A tryptophan on a helix of ethanolamine kinase from Percomorphaceae fish marks this binding site, with a second tryptophan one turn along. Around the pair lie more aromatic rings, a few acidic side chains and a loop bearing an isoleucine and a phenylalanine. The binder is a 112-residue nanobody. Every structure and every effect on binding described here comes from computational prediction, and none has been measured.

Target sequence: MLIDFEYSSYNYRGFDFGNHFCEWMYDYTYNQWPFYKATQKNYPTREQQLHFIRTYLAQQRGHSDMSKDQTQEEEAMIIEANRYALASHFLWGLWSIIQAKISKIEFGYMDYAQCRFDGYLKLKKAFS

Starting nanobody: EVQLVESGGGLVQAGGSLRLSCVASGITYGLHAAAWYRQPPGNERDWVATILHRRTDYADSVKGRFTVSRDNAKNTLYLQMNSLEPEDTATYYCWDEFRGIWGQGTLVTVSS

In silico complex, binder last:
């Protein structure tokens, strides 16, 4: 599918982290239509993002590393993840339009698509 | 390359339980939109359960008996199947709905 093709050309780590950070804003267990609730202020702060990245790296490497080189790596990962959060908003918005046509699951797919595109525009404006 | 590998299938008596796993390789963190499907012998592939981020949804035929869950740190999707019936006999497939990728399947046989 088109999404698969585009996704294969991205940096998977940056996208995965950016996407995860976006997920902090959404409660998909909300029991009233559109069956999600968005809270924009729940997007993780820089400190929360750094904590997540450090925990991930420590788990992957089996130890903590507080060297200058790892600190620079962490900074680059934060920048990359936040840039890929734009891609997360856009791709999930498109995905949601497709699901509105084909999914049998009761969920406000068009509402969610608009919500993700609004998130894209807000975040893009913050980068300018 | 992203690949999905299912495991945990086997032969079980009616009323029994199985836990299926689907491990994704080639991703760093998170299977956010994923599903289980099943294909009974000689039939089409049927939807079983979906996890969309933290929301779960189930086919009517499995509600109350099956539970989908995931561990994003391990990039693993699970299907806990309880109170199994012979009609649950099928090859079970993991589906990454966002990336459009199928696993290879794991066979579950429920004997009466």

Numbering runs sequentially along each chain, without an antibody scheme. At the start, CDR1 lies against the target's Asp16, His20 and Trp92, and CDR2 reaches its Tyr28 and the loop from Lys104 to Phe107. In CDR3, Phe98 rests on both tryptophans, Trp92 and Trp95, while Arg99 forms a salt bridge with the target's Asp16.

The first variant is D57K, in CDR2, where the aspartate lies against the target's Ile105. With D57K, the binder is predicted to hold the target more firmly. The lysine packs on the target's Lys104 and hydrogen-bonds to its backbone, which an aspartate is poorly equipped to do. The pose also shifts: the binder's Leu52 gains the target's Ile105 and Tyr109, while its His32 and His53 lose hydrogen bonds to Asn19 and Glu23. The benefit may come partly from this reseating. Lys57 is carried forward.

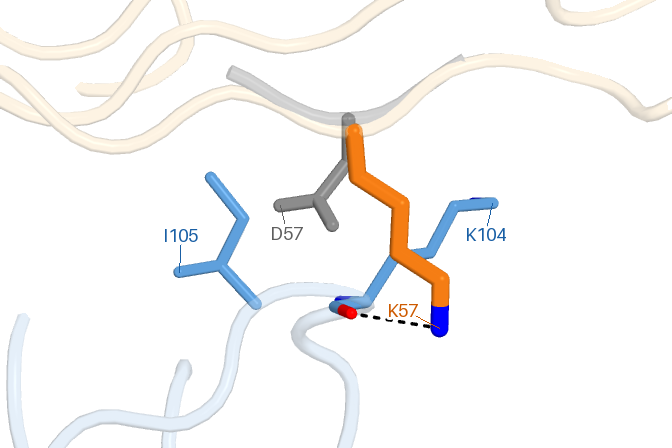
D57K near the target's Lys104 and Ile105, with the old binder laid onto the new pose, the old side chain gray, the new one orange and target residues blue. Only one of the repeated predictions is pictured each time, with dashes for its possible hydrogen bonds; a bond that most other predictions lack is treated as absent in the text.

G100R replaces a CDR3 glycine that has no steady contact with the target. Put simply, the modelled binder sticks about as before. The arginine only grazes the target's Asp4 and Ile102, apparently too little to matter, and glycine stays.

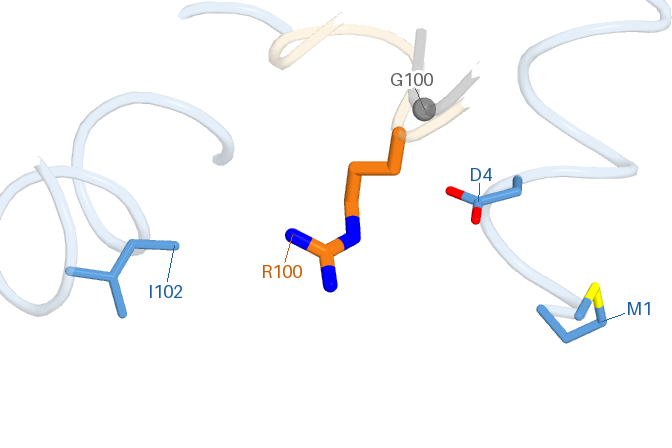
G100R with the target's Met1, Asp4 and Ile102.

R55L changes a CDR2 arginine that packs on the target's Phe35 and Ile105 and hydrogen-bonds to the backbone of Glu106. Against the best design so far, this variant loses on predicted affinity. Leucine finds the target's Phe107 but gives up the arginine's contacts, and the binder's Leu52 slips off Ile105. The position seems to need reach and a hydrogen-bond donor, so arginine stays.

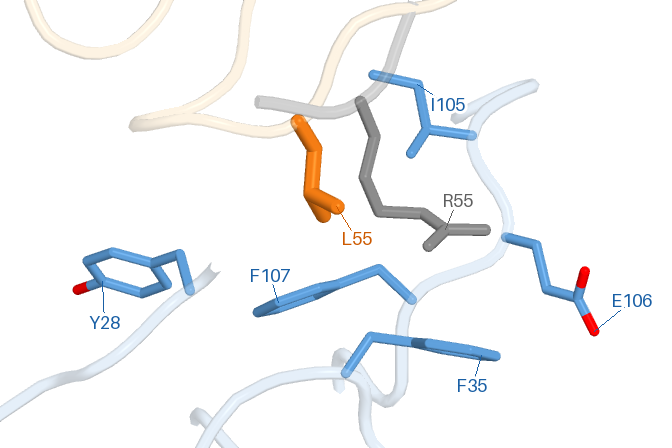
R55L with the target's Tyr28, Phe35, Ile105, Glu106 and Phe107.

Y29W, F98M and G100A come together. The binder's Tyr29 touches the target's His20 and makes a backbone hydrogen bond to Asp16, Phe98 nestles among the target's Phe15, Leu91, Trp92 and Trp95, and Gly100 is free. The binder is expected to hold on far less firmly, and no reliable pose emerges. Losing a ring from that aromatic cluster is a plausible cause, but the replacements cannot be separated here. All are dropped.

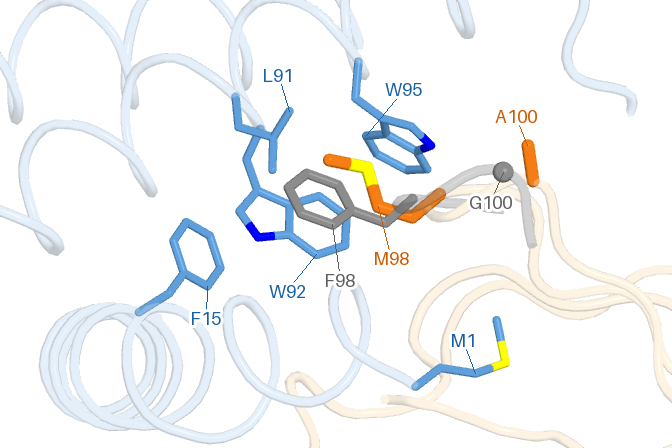
F98M and G100A with the target's Met1, Phe15, Leu91, Trp92 and Trp95.

A33Y enlarges a CDR1 alanine whose methyl group touches the target's Trp92 and Trp95. This makes the binder stick far less tightly in the prediction, which cannot place it with confidence. The alanine probably fits closely against the tryptophans, leaving no room for a ring, and it stays.

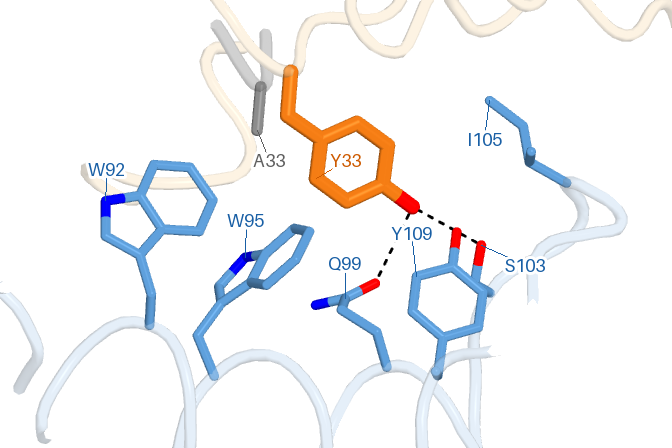
A33Y with the target's Trp92, Trp95, Gln99, Ile105 and Tyr109.

Next come I27N, R54K and E97W. Ile27 in CDR1 brushes the target's Tyr12 and Asp16, Arg54 in CDR2 leans on the target's Thr29, and Glu97 in CDR3 has a backbone hydrogen bond with Trp95. The variant loses heavily on computed affinity, has no trustworthy pose and is set aside. A bulky indole at position 97 might disturb the neighbouring Phe98, though no single replacement can be blamed.

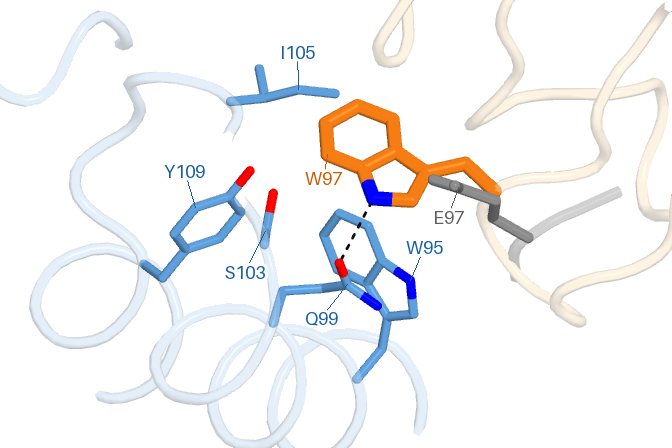
E97W with the target's Trp95, Gln99, Ser103, Ile105 and Tyr109.

Another variant combines I27S, T28Q and L52R. Beside the lightly engaged Ile27, the binder's Thr28 hydrogen-bonds to the target's Asp16, while Leu52 sits among the target's Trp95, Ile105, Phe107 and Tyr109. With these replacements, the predicted hold is far weaker and the pose uncertain. Burying a charge in that hydrophobic pocket would be costly, although the CDR1 changes may contribute. None is kept.

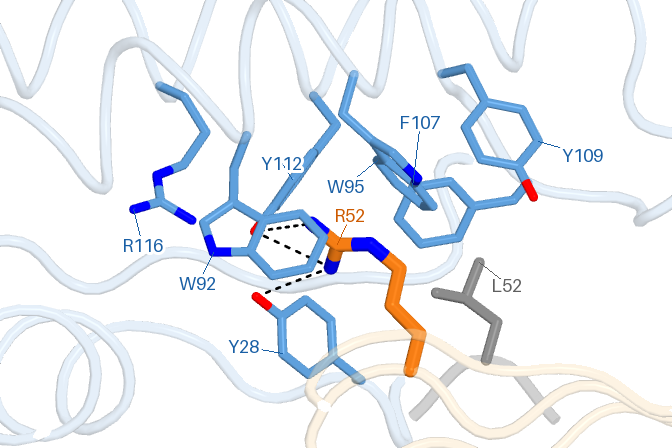
L52R with target residues including Trp92, Trp95, Phe107 and Tyr109.

Y29F, T56G and E97L alter the binder's tyrosine on the target's His20, a CDR2 threonine that skims Ile105, and the glutamate whose backbone bonds to Trp95. The binder is predicted to stick far less tightly, with no dependable pose, and the variant is discarded. The old contacts do not explain so large a loss, since backbone hydrogen bonds could in principle survive these replacements.

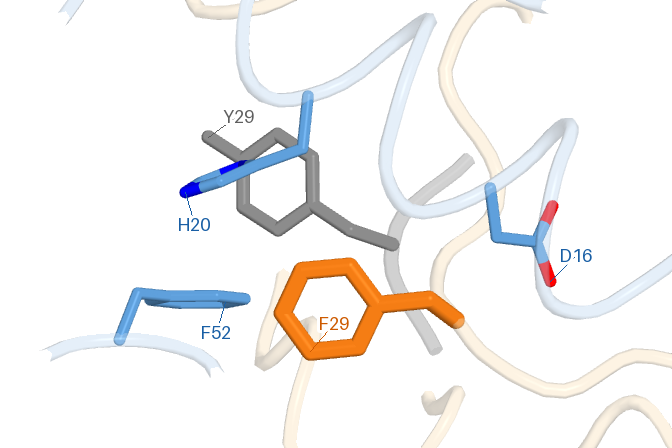
Y29F with the target's Asp16, His20 and Phe52.

G100A is now tried alone, at the glycine that has no lasting target contact. Against the best design so far, it roughly ties on predicted affinity. Alanine finds no partner either, and is not adopted. This suggests that the earlier loss with Y29W, F98M and G100A came from one or both of the other replacements.

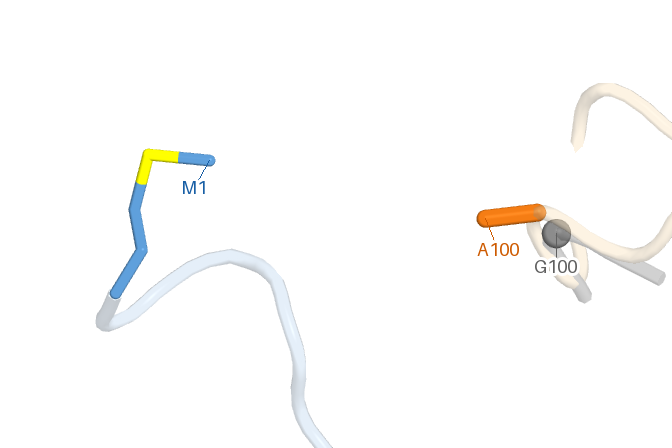
G100A with the target's Met1.

G30L, L31F and L52F arrive together. Gly30 and Leu31 in CDR1 make no steady target contact, whereas Leu52 occupies the pocket lined by the target's Trp95, Ile105, Phe107 and Tyr109. With this set, the modelled binder holds the target more firmly. The binder's new Phe52 keeps the aromatic partners but leaves Ile105, Leu30 just reaches His20, and Phe31 has no regular partner. CDR1 also gives up its hydrogen bonds to Asp16, as Ile27 settles on the target's Tyr56 and Thr28 on the target's Phe17 and Phe52. Better aromatic packing in either loop could explain the gain, so the credit stays with the set, and all are carried forward.

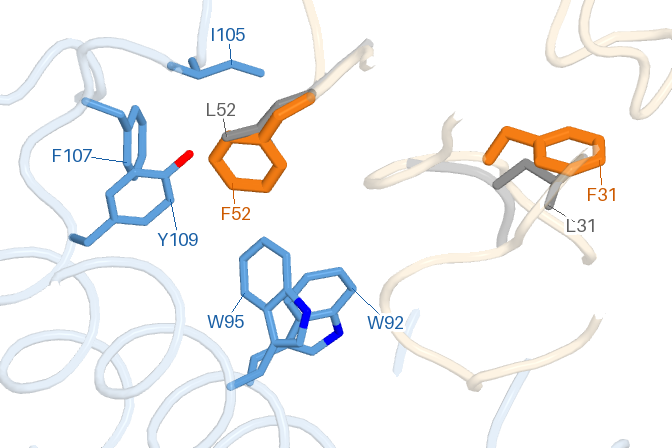
L52F and L31F with the target's Trp92, Trp95, Ile105, Phe107 and Tyr109.

G100R returns on this background, where the glycine still has no stable partner. The binder is expected to stick much as before. Arginine makes no steady contact, consistent with a position outside the working interface, and glycine remains.

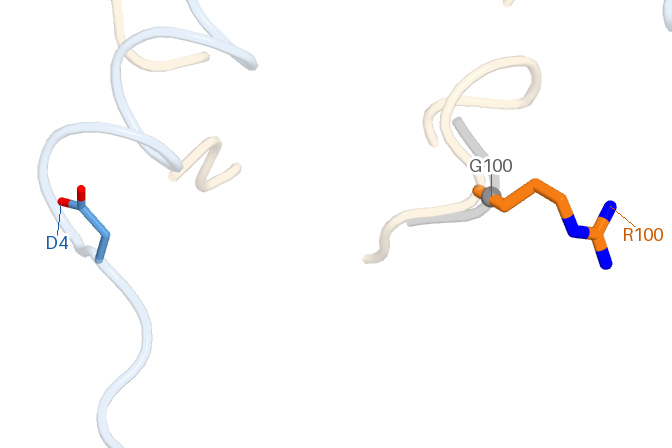
G100R with the target's Asp4.

A33P puts proline in place of the alanine touching the target's Trp92 and Trp95. Against the best design so far, it loses by a wide margin on predicted affinity. Proline still touches both rings, but the pose shifts and the binder's His32 leaves the target's Glu23. Taken with A33Y, this suggests a spot intolerant of extra bulk, and proline may also strain the backbone. Alanine stays.

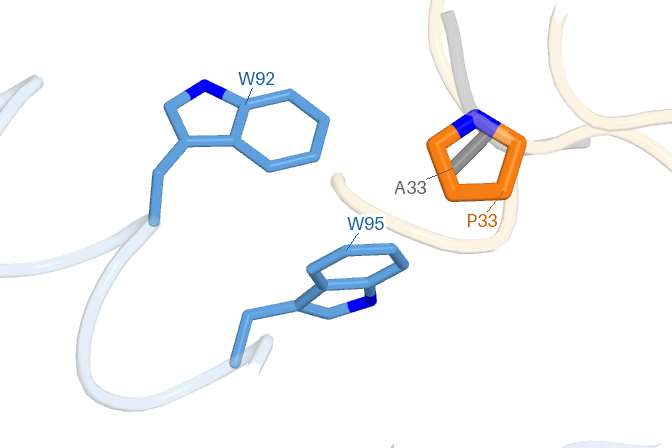
A33P with the target's Trp92 and Trp95.

One residue earlier, H32P replaces a histidine lying against the target's Glu23 and Trp92. With H32P, the binder is predicted to hold the target far more firmly. Proline keeps the Trp92 contact, and packing spreads elsewhere: the binder's Thr28 gains the target's Tyr56, Leu30 settles onto His20, and Phe98 reaches Ile3. A nonpolar ring suits the face of an indole, and its rigidity probably holds CDR1 in a shape that fits. Pro32 is carried forward.

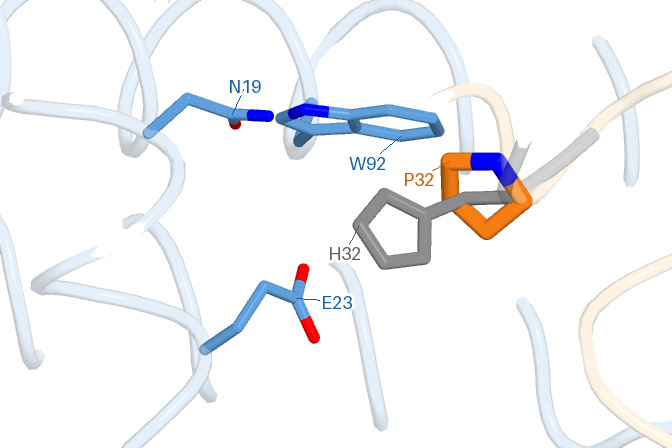
H32P with the target's Asn19, Glu23 and Trp92.

R54H changes the CDR2 arginine resting on the target's Thr29. Put simply, computed binding stays about the same. Histidine keeps that contact and adds a hydrogen bond to the backbone of the target's Tyr28, which may merely replace one to water. Arginine is retained.

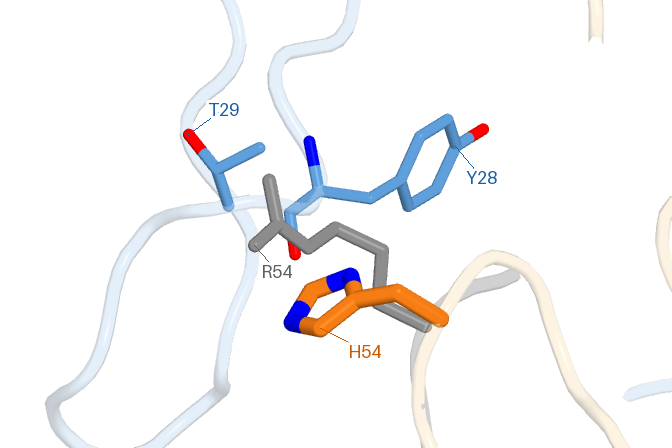
R54H with the target's Tyr28 and Thr29.

F52Y, R55S and G100S are tested together. The binder's Phe52 packs on the target's Trp95, Phe107 and Tyr109. Arg55 lies on Phe35 and Ile105 and now has both a backbone hydrogen bond and a salt bridge with Glu106, while Gly100 brushes the target's Met1. The variant falls far behind on predicted affinity, yields no convincing pose and is dropped. Losing the arginine fits the R55L result, and a hydroxyl in the hydrophobic pocket could add to the cost, but neither is isolated here.

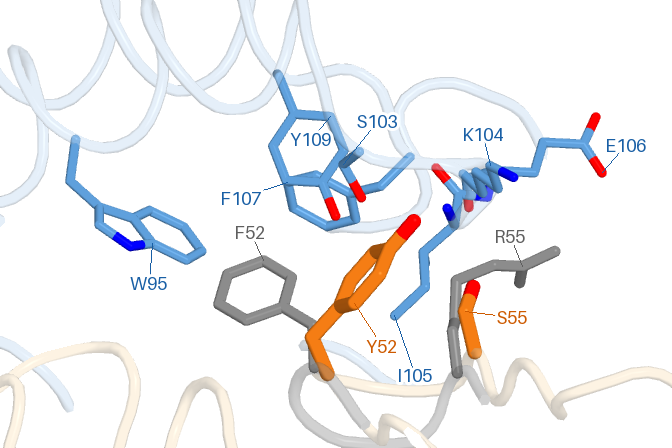
F52Y and R55S with the target's Trp95, Tyr109 and loop residues Ser103 to Phe107.

P32D replaces the proline on the target's Trp92. With P32D, the binder is expected to hold less firmly. Aspartate still touches the tryptophan but brings its negative charge close to the target's Glu23. The binder's Glu97 regains its backbone bond to Trp95, yet the packing that Thr28, Leu30 and Phe98 gained with proline disappears. Repulsion and a looser loop probably both contribute, and proline stays.

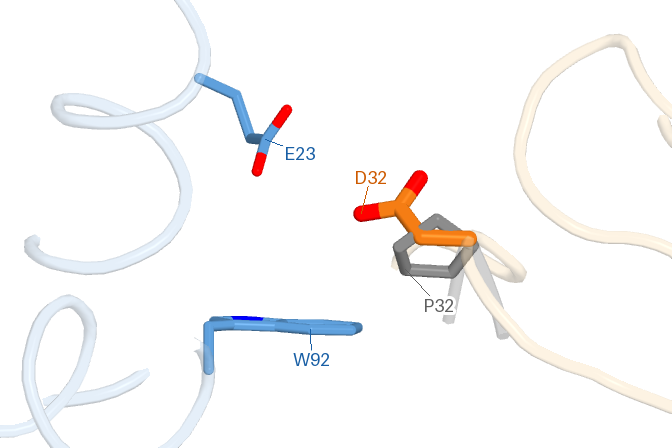
P32D with the target's Glu23 and Trp92.

The best design overall carries G30L, L31F, H32P, L52F and D57K. Its interface is modelled with confidence, and it is predicted to bind far better than the starting nanobody.

Final nanobody: EVQLVESGGGLVQAGGSLRLSCVASGITYLFPAAAWYRQPPGNERDWVATIFHRRTKYADSVKGRFTVSRDNAKNTLYLQMNSLEPEDTATYYCWDEFRGIWGQGTLVTVSS

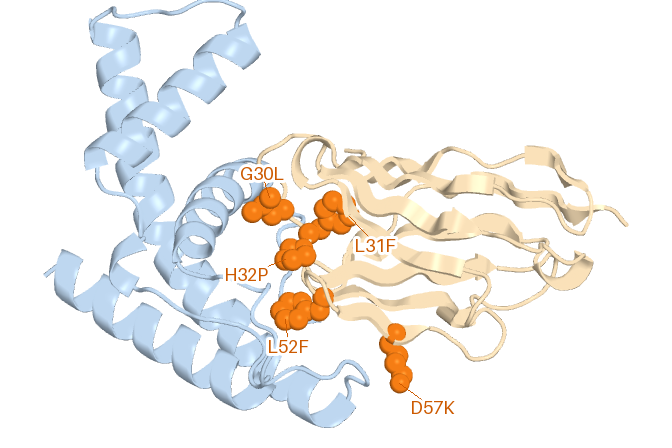
The final complex, with the target pale blue, the binder pale orange and side chains that differ from the start as orange spheres.

For this target, the predictions favor close nonpolar packing around Trp92 and Trp95, supplied by a proline at binder position 32, an alanine at 33 and phenylalanines at 52 and 98, though neither phenylalanine was tested alone. The binder's Thr28 and Leu30 extend that packing to the target's Phe17, Phe52, Tyr56 and His20. At the rim, the predictions favor long, positively charged side chains: Arg55 for the target's Glu106 and Lys57 beside its Lys104, with the untested Arg99 pairing with Asp16. Binder position 54 accepts histidine as readily as arginine, and position 100 appears to offer little. What they disfavor is tyrosine or proline at 33, an acid at 32 beside the target's Glu23, and shortening Arg55, with a more tentative warning against charged or polar groups at binder position 52.